Changes to a minibinder against an LprI-type protein from Brucellaceae

The target was a lysozyme inhibitor LprI N-terminal domain-containing protein from Brucellaceae.

Target sequence (possibly one domain of the protein): MPMRKATLLTAMLTGILMLPPTAEASPKTALQTLTDCLKGKVNPEDARVCIGRYSDPCAAKAENAAMIPQIAEQSQCLLDEAAAWNTLRDRAVKGWKEDNGTSFSATIAKTAKESERFSRIKCSVFQNADQYGQTGMALEAECLRDEAARTAIFIGYSLN

Starting binder sequence: EIKIIEFLTLLSSGQILKVIAKKIDGKLYVKWADINSDEEYDLDSLDEKSQKQVKRSAAFLMD

Co-folded model of the target and the binder:
């Protein structure tokens, strides 16, 4: 007679039943957040209201941190949104390649590539520590987010 | 796996459509409706340019 079997079952059942239910699902990804915002947008002007839809509330959670961790957390929020805009950009480029002849879609793909290269150069001006100090990291990240969004919206909406 | 999305798109005609897109086992199925209607139409009721835009927009927002 396994008395220890009854003890294990009770402990497992108690542990399982006593675990708090997760009140909220996992946080939405930046890509999911942007996609949900863009569903109701039909033109580039409306789509631009989605810029910051992920990164603004993400960065707001860092406001109570000490200065250096706060800047690093804000920058990561901005870069996560930039990466999501780059994913949307790549989907839009793929869509044009599937629809159109090689000359037009090649120009669109080149636009995406050169825009990304230019954005790195433009936004790198904020790396000047003498001018911007520690906040330069967040300024660069914000610049990269804005440039990624502009390119994704141009290819995804403006060319229709 | 089944993914479903609804979104709006603006055609060059100035018409705004509600798009209903489903991805079932990697294959995309797309219909459209008037903004305030539940009646869904096949894409072949649209001109070819509009059909391509609707499919491209669905891939953009879904995948």
């Amino acid at each position: 007679m396994p008395m220890r079997k009854a003890t294990l079952l009770t402990a497992m059942l108690t542990g399982i039943l006593m675990l708090p239910p997760t009140a909220e699902a996992s946080p939405k990804t930046a890509l999911q957040t942007l996609t949900d915002c863009l569903k109701g947008k039909v033109n580039p002007e409306d789509a631009r209201v989605c810029i910051g839809r992920y990164s603004d509330p993400c960065a707001a959670k860092a406001e109570n941190a000490a200065m250096i961790p706060q800047i690093a957390e804000q920058s990561q929020c901005l870069l996560d949104e930039a990466a999501a805009w780059n994913t949307l950009r790549d989907r839009a480029v793929k869509g044009w390649k599937e629809d159109n002849g090689t000359s037009f879609s090649a120009t669109i793909a080149k636009t995406a590539k050169e825009s990304e290269r230019f954005s790195r150069i433009k936004c790198s001006v904020f790396q000047n520590a003498d001018q911007y100090g520690q906040t330069g990291m967040a300024l660069e990240a914000e610049c990269l987010r804005d440039e990624a969004a502009r390119t994704a919206i141009f290819i995804g909406y403006s060319l229709n | 796996e089944i993914k479903i999305i609804e979104f709006l798109t603006l055609l060059s005609s100035g018409q705004i459509l509600k798009v209903i897109a489903k991805k079932i086992d990697g294959k995309l199925y797309v219909k459209w409706a008037d903004i305030n209607s539940d009646e869904e139409y096949d894409l072949d009721s649209l001109d070819e340019k509009s059909q391509k835009q609707v499919k491209r927009s669905a891939a953009f927002l879904m995948d």

All structures and binding effects described here are computed estimates that only experiments could confirm.

Variant 1. The change S57→K was made in the binder's helix, where serine had only grazed target N160. For binding to the target, it was predicted to be beneficial, and the variant replaced the starting design as the running best. K57 formed a hydrogen bond to the backbone of target K41 and lay against target Y157. Nearby, binder F60 gained contact with target L38, and binder L61 with target K39. Lysine probably suited the site because its long hydrocarbon stem could cover an aromatic ring while its amino group reached a backbone beyond the range of serine.

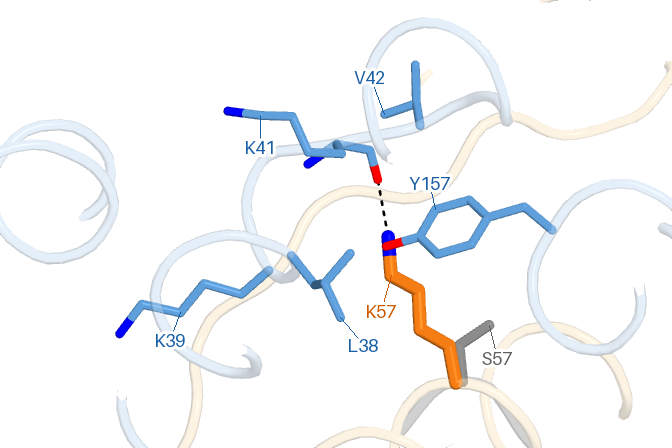
S57→K near target L38, K39, K41, V42 and Y157, with the old binder overlaid on the new pose, the old side chain in gray, the new one in orange and target residues in blue. Each close-up shows one of several predicted models, with close polar atoms joined by dashes; some don't hold up in repeat predictions, and the text doesn't count them.

Variant 2. The change R56→Y replaced a helix arginine that had rested against target G95, W96 and D99, with a salt bridge to D99 and a hydrogen bond to target N160. Against the running best, it likely lost on binding and was not kept. Y56 lay against target A92, G95, W96 and G156 and formed hydrogen bonds to W96 and the backbone of target I155, but the links to D99 and N160 were gone. The backbone hydrogen bond to target R91 also shifted from binder F60 to binder L61. The new aromatic contacts apparently did not compensate for the lost charge pairing and polar link.

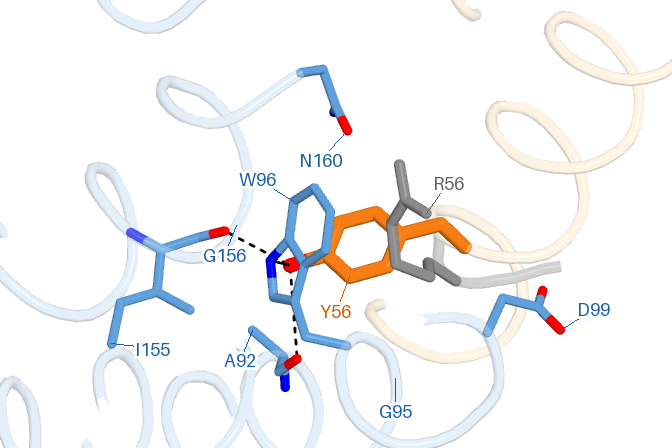
R56→Y among target A92, G95, W96, D99, I155, G156 and N160.

Variant 3. The change D38→Y was made in a binder loop, at an aspartate with no consistent target contact. If tested, it would be expected to come out far behind the running best, and it was discarded. The variant could not be placed reliably on the target. No direct contact explained this, although exchanging a small charged residue for a large aromatic one may have disturbed the loop and the binder's fold.

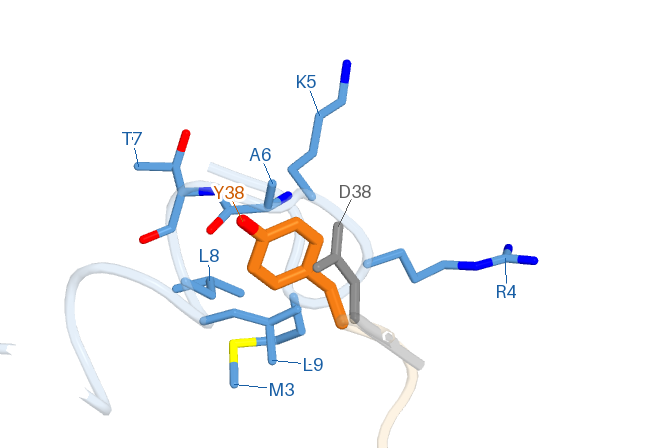
D38→Y overlaid on the earlier design's pose, with target residues M3 through L9.

Variant 4. The change L61→M altered a leucine near the end of the binder's helix that had sat against target T35, L38 and K39. The predicted call was a large reduction in binding, so leucine stayed. No dependable model of the complex emerged, leaving the methionine's contacts unknown. Both residues are hydrophobic and similar in size, which suggested that this patch of target helix needed leucine's compact, branched shape as well as its nonpolar character.

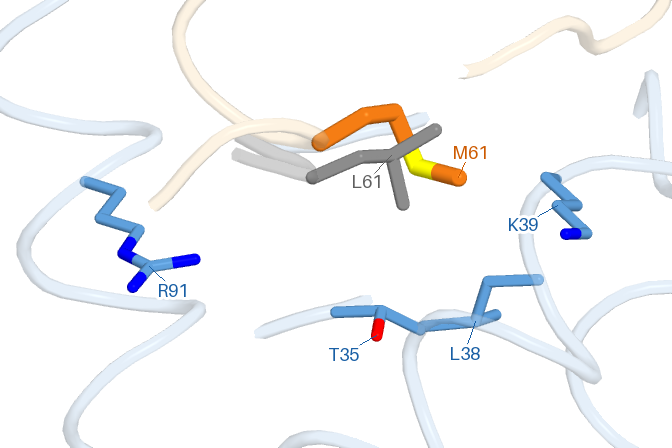
L61→M overlaid on the earlier design's pose, beside target T35, L38, K39 and R91.

Variant 5. The change L61→W put a much larger residue in place of the same leucine, which had contacted target T35, L38 and K39. For binding to the target, it was predicted to be very harmful and was not carried forward. The binder's position on the target was again uncertain. The rigid indole may have been too bulky, but since methionine had also fared badly, a close shape match to leucine was the more general inference.

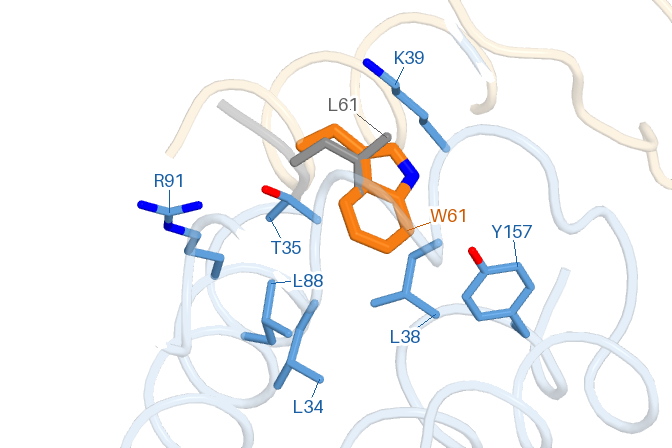
L61→W overlaid on the earlier design's pose, with target L34, T35, L38, K39, L88, R91 and Y157.

Variant 6. The changes L8→W and K52→H were made together. L8, in the binder's first strand, had formed a backbone-to-backbone hydrogen bond with target K39 and touched target G40. K52, in the helix, had lain against target D99, forming a salt bridge with it and a hydrogen bond to its backbone. Against the running best, the pair likely tied on binding, and neither change was kept. W8 retained the backbone bond but lost contact with G40, while H52 still touched D99 and hydrogen-bonded to it without a salt bridge. Binder D63 lost its backbone hydrogen bond to target R91. Both changed positions held on to their main partners, which may explain the tie, though opposing effects could have cancelled.

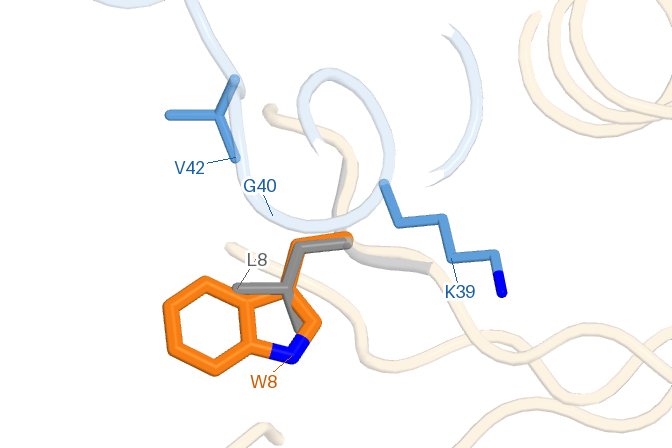
L8→W beside target K39, G40 and V42.

Variant 7. The change L8→V shortened the strand leucine that had touched target G40 and paired through its backbone with target K39. If tested, it would be expected to fall far behind the running best, and leucine was retained. The modelling gave no trustworthy bound arrangement. This was not readily explained, since valine generally suits strands and tryptophan had been tolerated here alongside K52→H. Possibly valine was too short, or its branching next to the backbone interfered with the pairing to K39.

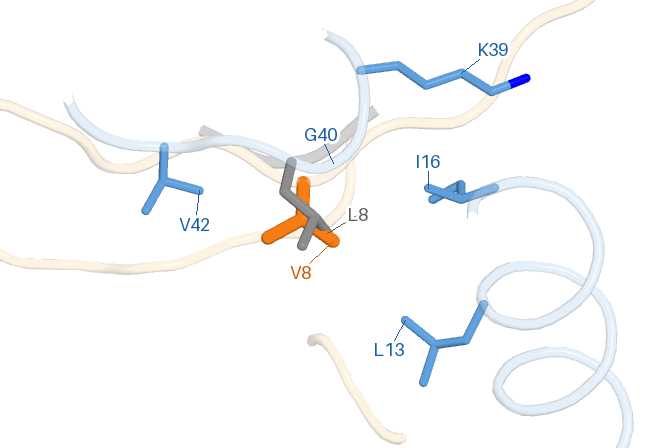
L8→V overlaid on the earlier design's pose, with target L13, I16, K39, G40 and V42.

Variant 8. The change V19→Y was made in the binder's second strand, where valine had made no persistent contact with the target. The prediction was for reduced binding, and the running best stood. Y19 did not engage the target either, although binder I16 gained contact with target V42. These contacts did not account for the decline; the larger ring may have acted indirectly by altering packing within the binder.

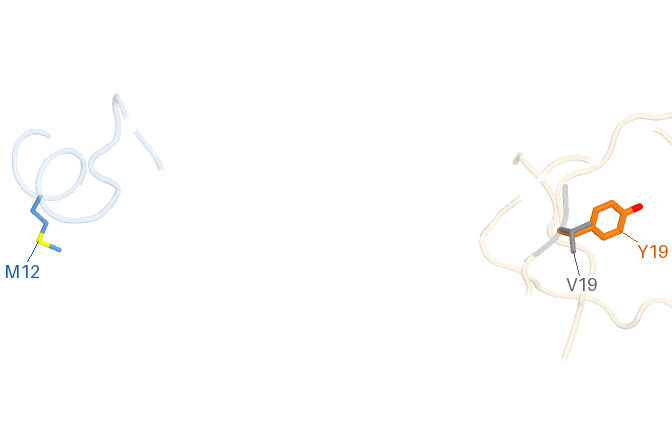
V19→Y with target M12.

Variant 9. The change F7→Y added a hydroxyl to a first-strand phenylalanine that had lain against target K39. For binding to the target, it was predicted to be inconsequential and was not adopted. Y7 made the same contact with K39 and gained no hydrogen bond to the target. The ring shared by both residues probably supplied what mattered, a flat surface against the lysine.

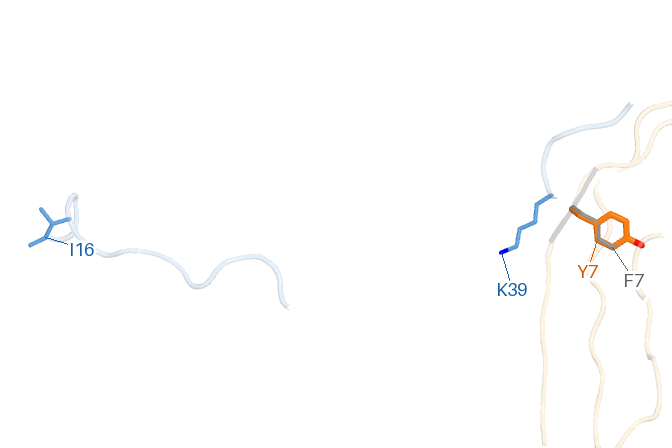
F7→Y beside target I16 and K39.

Variant 10. The changes L8→K and T9→V were made side by side in the first strand. L8 had provided the backbone hydrogen bond to target K39 and a contact with target G40, whereas T9 had only brushed target V42. Against the running best, the pair likely won on binding, and both changes were carried forward. K8 preserved the leucine's interactions, and V9 remained at the margin of V42. Binder L61 gained a backbone hydrogen bond to target R91 but lost contact with target L38. The local contacts offered no clear reason for the gain, and neither change could be credited alone. Lysine did resemble leucine and tryptophan in being unbranched next to the backbone, consistent with the tentative explanation for L8→V.

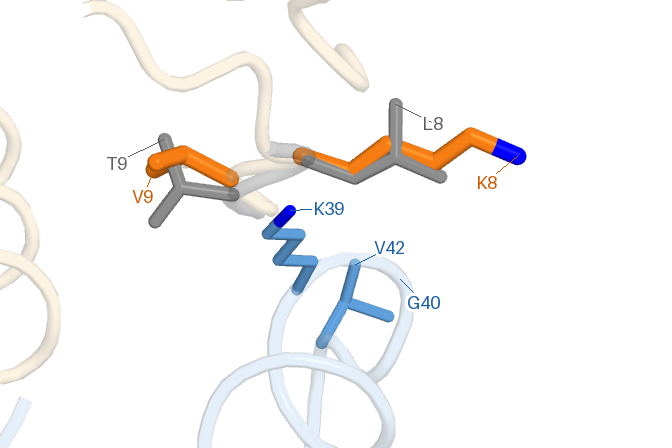
L8→K and T9→V alongside target K39, G40 and V42.

Variant 11. The changes F60→W and L61→E were combined near the end of the binder's helix. F60 had nestled among target L38, L88, A92, G156 and Y157, L61 had touched target T35 and K39, and each had hydrogen-bonded through its backbone to target R91. If tested, this variant would be expected to finish far behind the running best, and both changes were dropped. No bound pose could be assigned with confidence. Tryptophan may have crowded the largely nonpolar pocket around F60, and glutamate placed a charge where even methionine had been poorly tolerated. Either could have been responsible.

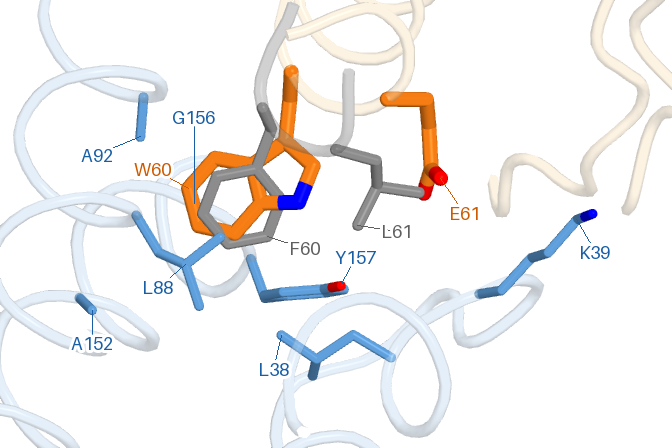
F60→W and L61→E overlaid on the earlier design's pose, with target L38, K39, L88, A92, A152, G156 and Y157.

Variant 12. The change I20→V trimmed a second-strand isoleucine that had no regular contact with the target. The predicted call was essentially no effect on binding, and isoleucine was left in place. V20 likewise stayed clear of the target. Both residues are branched, hydrophobic and well suited to strands, so the binder probably absorbed the difference with little rearrangement.

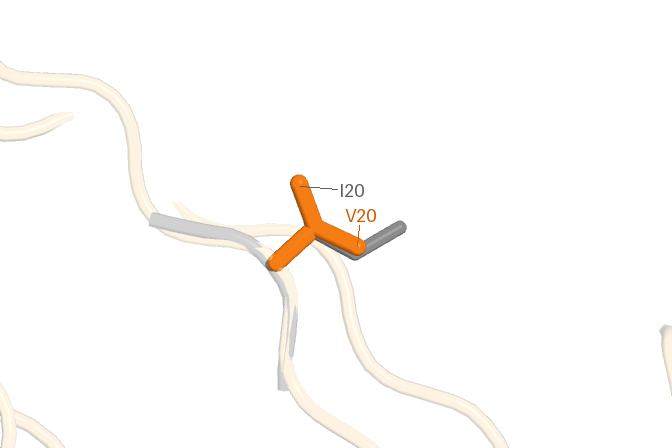
I20→V, with no target residue near enough to be drawn.

Variant 13. The change L10→Q replaced a first-strand leucine that had rested on V42, in a target loop. For binding to the target, it was predicted to be beneficial, and the variant became the running best. Q10 still rested on V42 and formed no new hydrogen bond to the target, so the contacts did not explain the gain. If the position was partly exposed, glutamine may have covered the valine with its methylene groups while offering a polar tip to water.

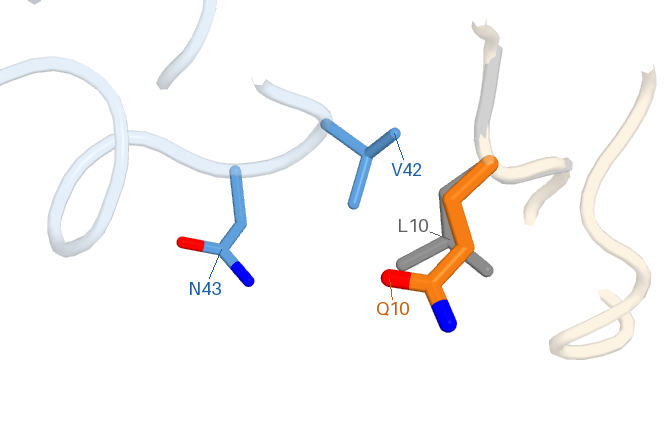
L10→Q beside target V42 and N43.

Variant 14. The change R56→S shortened the helix arginine that had covered target G95 and W96, formed a salt bridge with target D99 and hydrogen-bonded to target N160. Against the running best, it likely lost on binding by a wide margin and was set aside. S56 made only glancing contact with W96 and N160, and binder F60 lost its backbone hydrogen bond to target R91. Serine gave up both the polar links and most of the packing, which plausibly explained a larger predicted penalty than that of tyrosine.

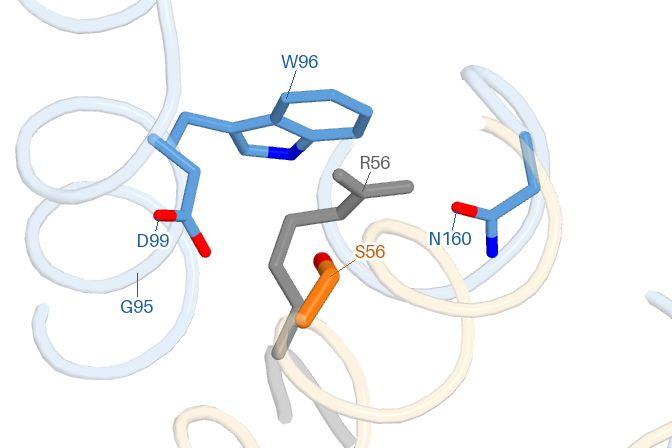
R56→S facing target G95, W96, D99 and N160.

Variant 15. The change R56→K exchanged one basic residue for another where arginine had contacted target G95 and W96 and bonded to target D99 and N160. If tested, it would be expected to come out behind the running best, so arginine remained. K56 still lay against G95 and W96 but engaged neither D99 nor N160. Positive charge alone therefore seemed insufficient. Arginine's longer reach and broad guanidinium group probably allowed it to link both polar partners, while lysine, like tyrosine, preserved enough packing to avoid the larger penalty of serine.

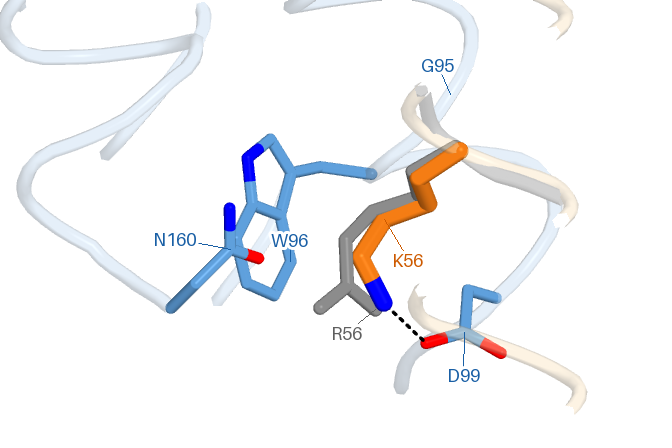
R56→K facing target G95, W96, D99 and N160.

Variant 16. The change A59→I enlarged a helix alanine that had scarcely reached target R91. The prediction was for enhanced binding, and the change was kept. I59 settled against target K94 and G95. Binder K52 also showed a gained salt bridge to target D99, while binder F60 lost contact with target G156. Isoleucine probably filled space that alanine had left open, over the hydrocarbon stem of K94 and the helix surface exposed by glycine's lack of a side chain.

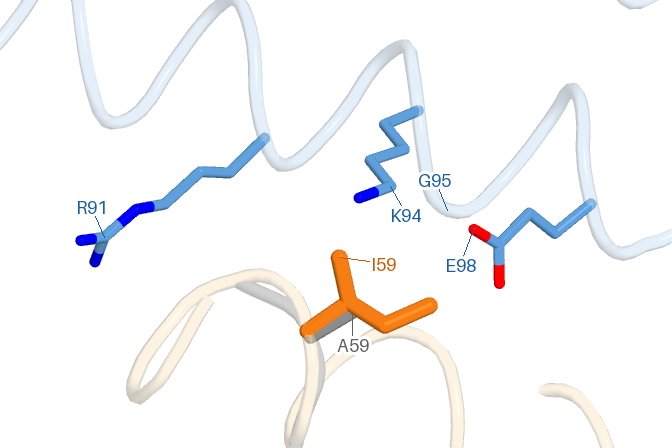
A59→I beside target R91, K94, G95 and E98.

Variant 16 was the best design overall, carrying L8→K, T9→V, L10→Q, S57→K and A59→I. It was predicted to bind far better than the starting design, and its interface was modelled with confidence.

Final binder sequence: EIKIIEFKVQLSSGQILKVIAKKIDGKLYVKWADINSDEEYDLDSLDEKSQKQVKRKAIFLMD

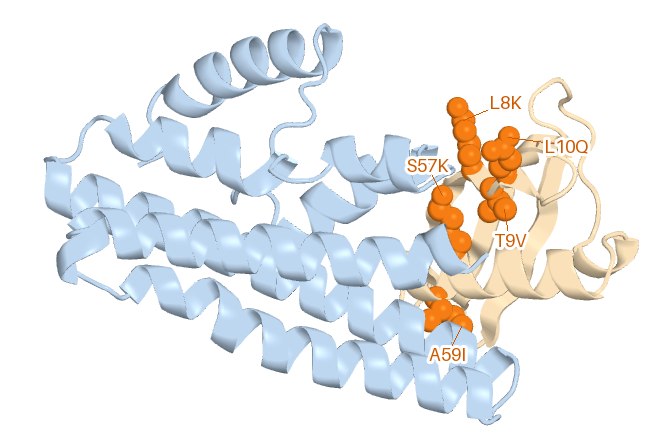
The whole final complex, with the target in pale blue, the binder in pale orange and the side chains that differ from the start as orange spheres.

For this target, the predictions favored an interface carried by one binder helix and one strand. In the helix, they favored arginine at 56 to link target D99 and N160, lysine at 57 to reach target Y157 and the backbone of K41, and a larger hydrophobic residue such as isoleucine at 59 over target K94 and G95. Phenylalanine at 60 occupied the pocket formed by target L38, L88, A92 and Y157, although it was never varied alone. Leucine at 61, against target T35, L38 and K39, was preferred to every replacement tried. Binder K52 and D63 added flanking salt bridges to target D99 and K94, respectively.

In the strand, the predictions were equally compatible with phenylalanine or tyrosine at 7 against target K39. They favored preserving the backbone hydrogen bond from position 8 to K39, using lysine at 8 together with valine at 9, and placing glutamine at 10 against target V42. They argued against replacing binder R56 or L61, even with similar residues, against valine at 8, and against tyrosine at 19 or 38, where a change could lower predicted binding even though the original residue had no lasting contact with the target.